Interviewer: The target is a DUF2294 family protein from Paenibacillaceae, with this sequence: MPMTPGKFKQEVLKHYNDINKKIFNTGVKRQDLEWVGNKLLFISINARLPLLKILDEHDPEVITRVHKVLHDRVKEELKEMLESIFDLRVAAILKDYDVMTEYSGTIVILERDVQEYLKDTPEL

The starting minibinder is: QNDYDFDELYSALSFFQSAIDSVENESDKEELQEMYEKLAKMLEALEAAASSGSSSEAERAYPAFIEFALRLLQAAIEKLQ

The two are predicted to dock like this:
């Protein structure tokens, strides 16, 4: 991986935001990416579209299913992006969302430590 | 709570269009697109009722719009799975 840690973070977050725009038709806010060993940690505020909030009041079961499908698509797009653009190998993705605070948390588990993929600069 | 934010409602239609565009089967995409066009017309009707000050017409149109939006969303998601 020829990127510095700072450039890596910047470029990954740009693509992460683009995936959320594609799937939710809106980007994320206050996005951050950190890593520990072989784990990438994405934290962001993902504001819900107002119509989805309104529909949730009328039929929460449908909206729960909608969120599951959309989160699965985010995981698929995120894995594809990390593997095809950044040459990482993704073992698993765990994702959760807190509707009350609109925080989204995503943990990407890689096959190797992030530092091994980057090689040029260890993350302090 | 019954104050309608039409800017937000119309912007949410682009979300439905994006979901429909993601459906691979062309026959399913066409079916969903027809539903989307109906939903868009229902939103225009709601807007017209709200603008004319016809609160009883808007109060009837809003639940109908919501119910149809839920049906379209569920149909689209089932085609994306």
């Amino acid at each position: 991986m020829p990127m510095t840690p700072g450039k890596f973070k910047q470029e990954v977050l740009k693509h992460y935001n683009d995936i959320n725009k594609k799937i939710f038709n809106t980007g994320v806010k206050r996005q951050d990416l950190e890593w520990v060993g072989n784990k990438l940690l994405f934290i962001s505020i993902n504001a819900r579209l107002p119509l989805l909030k309104i529909l949730d009041e009328h039929d929460p079961e449908v909206i729960t299913r909608v969120h599951k499908v959309l989160h699965d698509r985010v995981k698929e797009e995120l894995k594809e992006m990390l593997e095809s653009i950044f040459d990482l190998r993704v073992a698993a993705i765990l994702k959760d969302y807190d509707v009350m605070t609109e925080y989204s948390g995503t943990i990407v588990i890689l096959e190797r430590d992030v530092q091994e993929y980057l090689k040029d600069t260890p993350e302090l | 709570q019954n104050d309608y934010d039409f800017d937000e409602l119309y912007s949410a239609l682009s979300f439905f269009q994006s979901a429909i565009d993601s459906v691979e089967n062309e026959s399913d995409k066409e079916e969903l697109q027809e539903m989307y066009e109906k939903l868009a017309k229902m939103l225009e009707a709601l807007e017209a009722a709200a603008s004319s000050g016809s609160s009883s017409e808007a109060e009837r149109a809003y639940p109908a719009f919501i119910e149809f939006a839920l049906r379209l969303l569920q149909a689209a998601i089932e085609k994306l799975q």

Designer: Every structure and binding outcome here comes from prediction, and nothing is measured.

Interviewer: What does F15L, in the binder's first helix, do?

Designer: It is predicted to bind far worse, so F15 stays. The ring rests against target F24, L49, L52 and L70. Leucine may fill that hydrophobic patch less well, but the variant cannot be placed reliably, so its contacts are unknown.

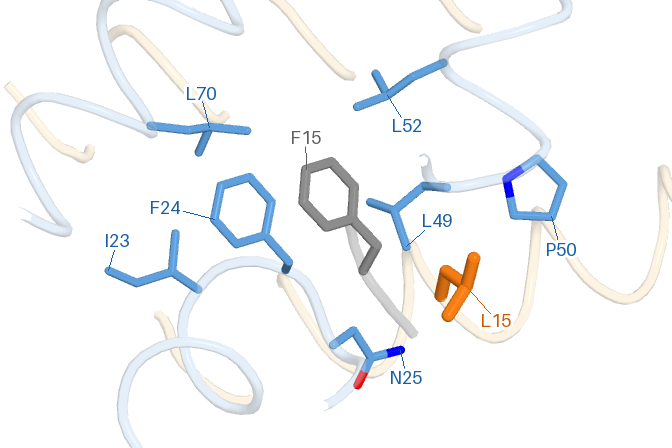
F15L is shown with the old side chain gray, the new one orange, and target residues including F24, L49, L52 and L70 blue. In every panel, a dashed line is a polar contact in that particular model; only those that persist from model to model count as bonds in the text.

Interviewer: And A19M, in the same helix?

Designer: Predicted affinity increases, making this the best design so far. Neither side chain touches the target consistently, but binder S18 gains a hydrogen bond to the backbone of target K22, so the benefit may be indirect.

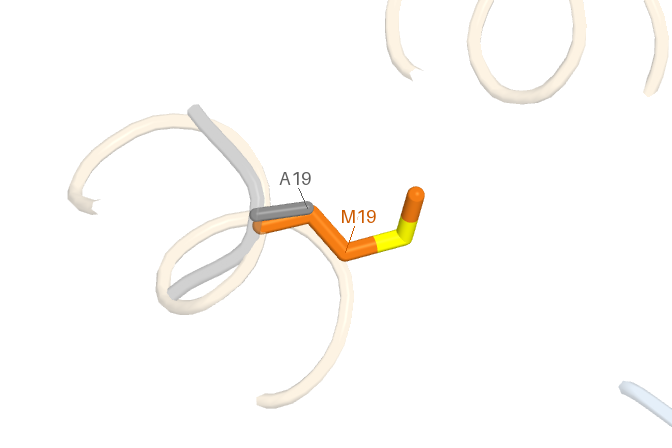
A19M is shown with no target residue near enough to draw.

Interviewer: What about Q74R, in the third helix?

Designer: Predicted binding is about the same, and it is not kept. Glutamine grazes target V62 and R65, while arginine leans on V62 and forms a salt bridge with target D59. An exposed charge pair may barely repay the cost of shedding water.

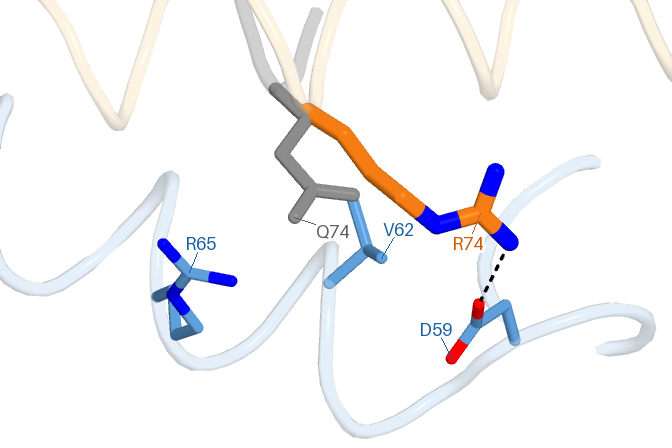
Q74R appears beside target D59, V62 and R65.

Interviewer: How does L70F, a turn away, fare?

Designer: The calculation disfavors it, so leucine remains. Both side chains meet target L55, D59 and V62, but binder A69 loses contact with L55. The bulkier ring may hold its neighbor off the surface.

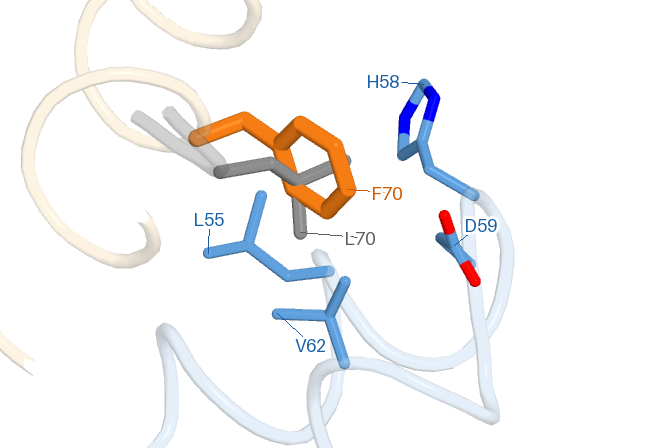
L70F appears with target L55, H58, D59 and V62.

Interviewer: And L80K, near that helix's end?

Designer: Predicted affinity decreases, and the change is dropped. Lysine keeps leucine's contact with target V69 but brings a positive charge near target R73. Repulsion is a plausible cause: binder S22 loses its hydrogen bond to R73, and binder S18 loses its bond to target K22.

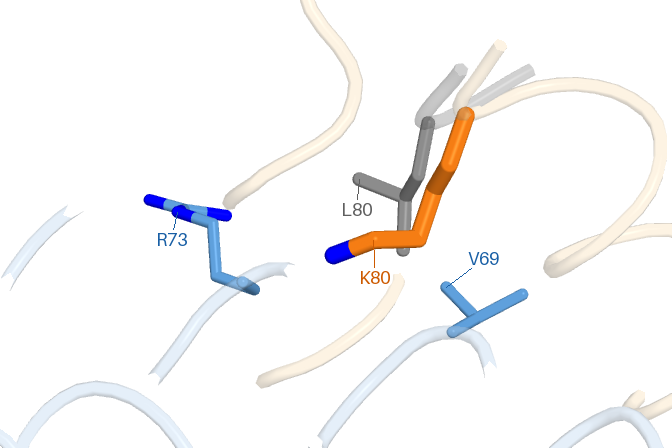
L80K is drawn with target V69 and R73.

Interviewer: What happens with F16L/F65W, across the first and third helices?

Designer: The calculation has no real preference, so neither is kept. Leucine preserves phenylalanine's contact with target L51, while tryptophan loses the faint touch that binder F65 has there. Binder F15 loses target N25 and L52, and the bond from binder S18 disappears, without an evident net cost.

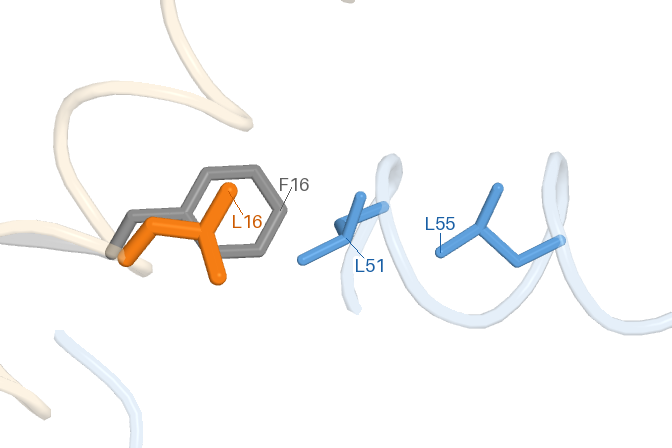
F16L is shown near target L51 and L55.

Interviewer: And F65Y alone?

Designer: It is predicted to bind about equally well, so F65 stays. Either ring only skims target L51. A salt bridge appears between binder E78 and target R65, but brings no clear advantage.

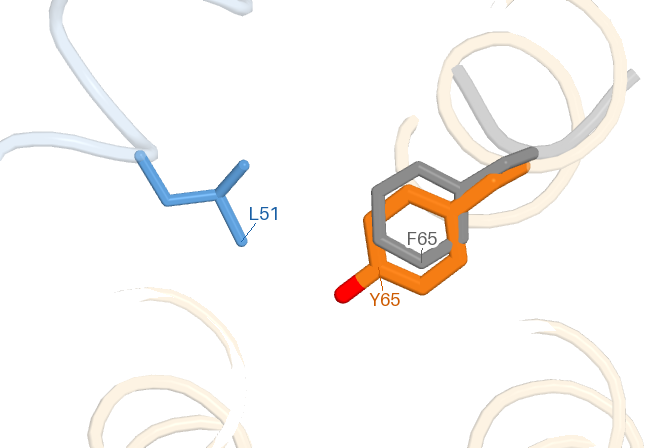
F65Y is shown beside target L51.

Interviewer: What does S18N/Q74Y do?

Designer: This pair is favored by the calculation and joins A19M in the best design so far. In the first helix, asparagine hydrogen bonds to the target backbone at both K22 and I23, where serine reaches only K22, and also touches target N25. Tyrosine replaces glutamine's glancing contacts by lying against target D59 and V62 and hydrogen bonding to D59.

Nearby, binder E8 moves from target P50 to L51, which binder L9 also meets, while binder F15 loses target N25 and L52. Longer reach may help at either changed position, but their contributions cannot be separated.

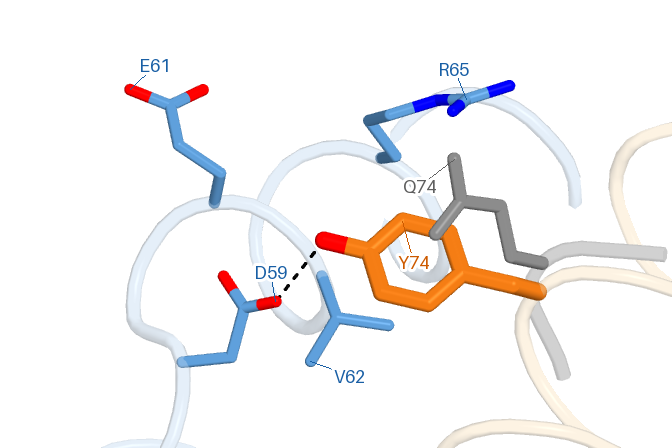
Q74Y appears with target D59, E61, V62 and R65.

Interviewer: How about E8D/S11E/A12G/Y74R?

Designer: It is predicted to bind better, and all four are carried forward. In the first helix, the shorter aspartate trades contact and a backbone hydrogen bond with target L51 for contact with target P50. Glutamate reaches target L49 where serine meets P50, and glycine retains little of alanine's contact with L51. Arginine swaps tyrosine's hydrogen bond to target D59 for a salt bridge, still touching target V62.

Binder F15 regains target N25 and L52 while leaving P50, and N25 gains a hydrogen bond from binder N18 while losing one to the backbone of binder S14. The first helix may be settling differently. No single change earns the credit, and arginine at binder position 74 makes little difference in the earlier round.

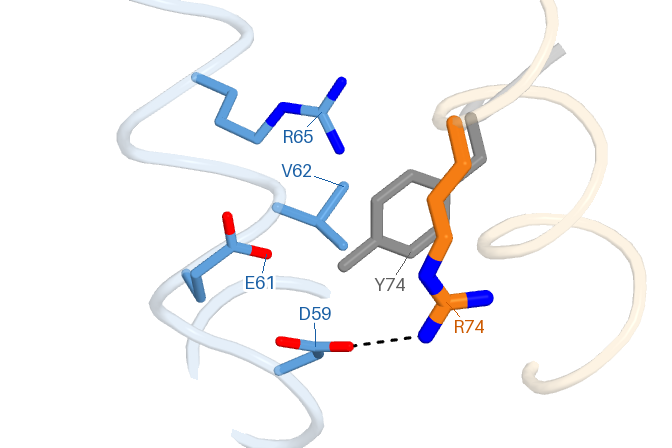
Y74R is drawn with target D59, E61, V62 and R65.

Interviewer: And E11Q/E37D/I77V/L80S, spanning all three helices?

Designer: Predicted affinity holds roughly level, so the set is left behind. Glutamine keeps glutamate's contact with target L49, suggesting that the charge is dispensable. Binder position 37, in the second helix, has no lasting target contact either way. Valine keeps target R65 and V66 and adds V69, which serine touches just as leucine does.

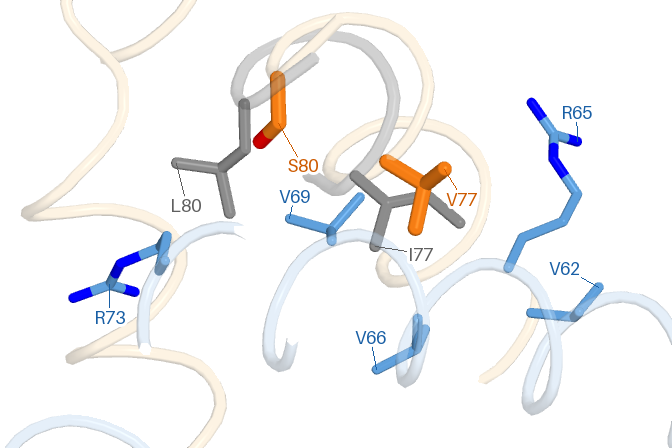
I77V/L80S is shown with target V62, R65, V66, V69 and R73.

Interviewer: What does F15L do in the current design?

Designer: This time it is predicted to bind about the same, and F15 stays. Leucine holds target F24, L49, L52 and L70, though target N25 loses both this contact and its hydrogen bond with binder S14. The changes accumulated since the first round may make the interface less dependent on the ring.

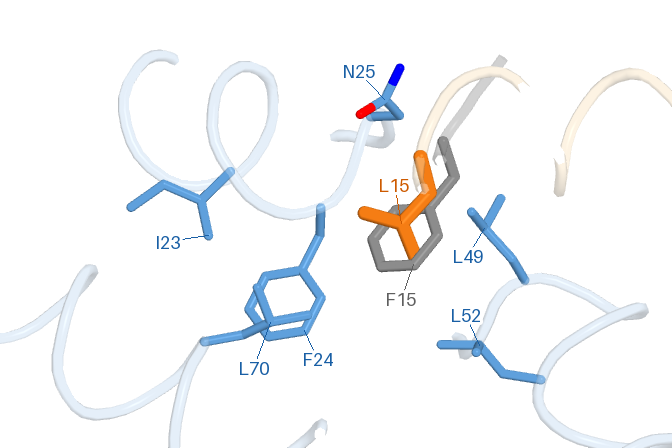
F15L appears among target I23, F24, N25, L49, L52 and L70.

Interviewer: What about D8W/F16W/Y62L/I66V?

Designer: Predicted affinity decreases sharply, and none is kept. Binder W8 still meets target P50, and binder W16 presses on target L51 and L55, which phenylalanine only brushes. In the third helix, leucine loses tyrosine's light touch on target I54, and valine keeps target H58 but loses L55. Binder L70 also loses target V62. Looser packing there, or crowding by the tryptophans, could be responsible, but this round isolates neither.

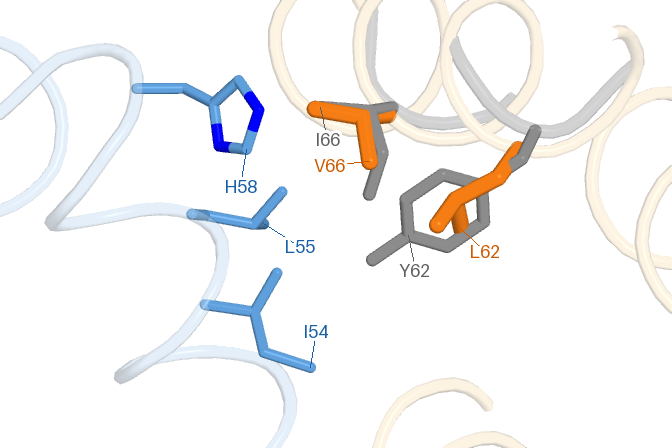
Y62L/I66V is drawn with target I54, L55 and H58.

Interviewer: And L70F on this background?

Designer: Again it is predicted to bind worse, so leucine stays. The ring keeps target L55, D59 and V62 and adds H58, but binder L73 loses V62. In both rounds a neighbor loses contact, which suggests that the ring is too bulky here.

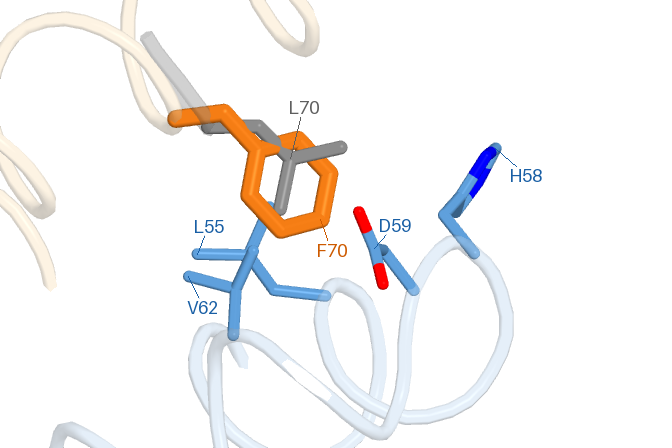
L70F is shown against target L55, H58, D59 and V62.

Interviewer: How does L70Y/L73K, in the third helix, turn out?

Designer: It is strongly disfavored by the calculation and discarded. Tyrosine hydrogen bonds to target D59 and meets target H58, but gives up target L55 and V62. Lysine keeps target V66, trades V62 for L55, and forms a salt bridge with target D56. Meanwhile, binder R74 loses its bridge to D59, binder I66 loses H58, and binder F15 loses target L70. The new polar bonds probably cannot repay the disruption of hydrophobic packing.

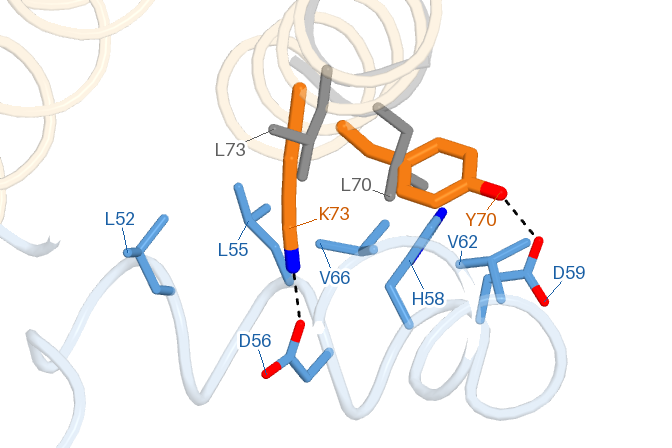
L70Y/L73K appears with target residues including L55, D56, D59, V62 and V66.

Interviewer: What about P63K, earlier in that helix?

Designer: Predicted binding hardly moves, and proline remains. Neither residue engages the target consistently, and a new contact between binder F65 and target L51 brings no clear gain.

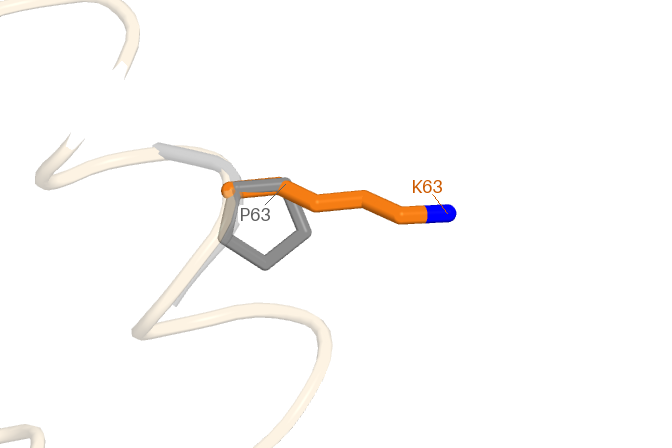
P63K is shown with no target residue close enough to include.

Interviewer: And I77V by itself?

Designer: The calculation rates it about equal, so isoleucine stays. Both residues sit against target R65 and V66. The extra methyl group seems dispensable, although binder L70 loses target V62.

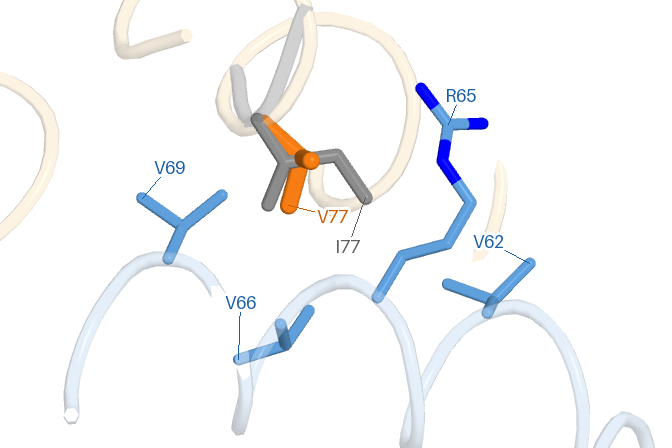
I77V is drawn beside target V62, R65, V66 and V69.

Interviewer: What does S55P/I77V give?

Designer: Predicted affinity is essentially unchanged, and the pair is not adopted. Binder position 55, early in the third helix, makes no persistent target contact as serine or proline. Valine again preserves the contacts with target R65 and V66.

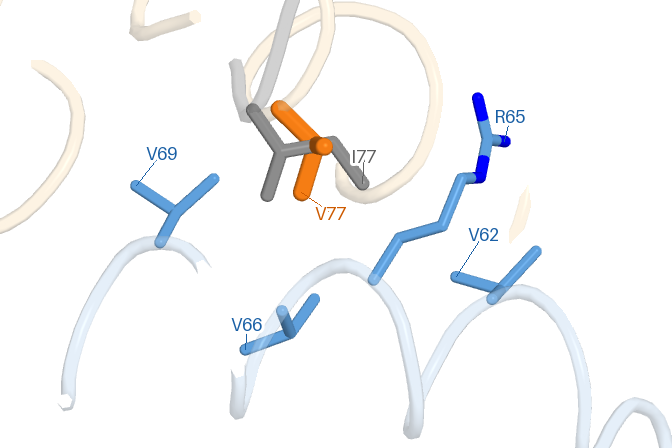
I77V appears with target V62, R65, V66 and V69.

Interviewer: Which design is best overall?

Designer: The one carrying E8D/S11E/A12G/S18N/A19M/Q74R. It is predicted to bind far better than the start, with a confidently modelled interface. Its sequence is: QNDYDFDDLYEGLSFFQNMIDSVENESDKEELQEMYEKLAKMLEALEAAASSGSSSEAERAYPAFIEFALRLLRAAIEKLQ

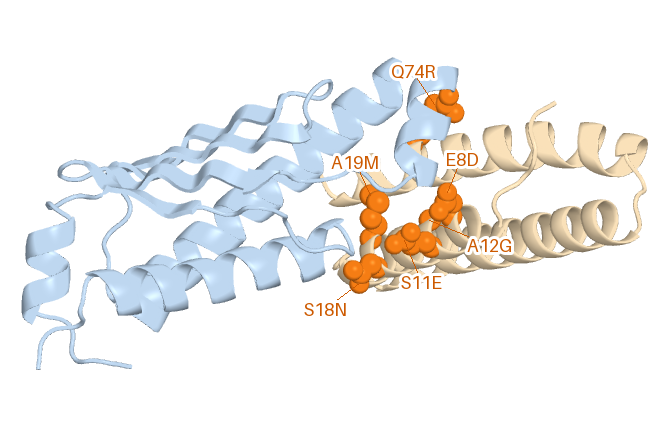
The final complex shows the target in pale blue and the binder in pale orange, with side chains that differ from the start as orange spheres.

Interviewer: So what does this target want from a binder?

Designer: The predictions favor two helices covering its hydrophobic surface. In the first, binder F15 sits against target F24, L49, L52 and L70, with leucine tolerated only in the later design. In the third, aliphatic side chains at binder positions 66, 69, 70 and 73 cover target L55, V62 and V66, while binder position 77 accepts isoleucine or valine.

Around that core, the favored design has polar partners: binder S14 and N18 for target N25, binder S22 for target R73, binder R74 for target D59, and binder E78 for target R65. An added salt bridge alone does not ensure a predicted gain, whereas methionine at binder position 19 helps without lasting target contact.

The predictions argue against a ring at binder position 70, polar replacements at 70 and 73 together, and a positive charge at 80, near target R73. They also disfavor combining tryptophans at binder positions 8 and 16 with smaller residues at 62 and 66.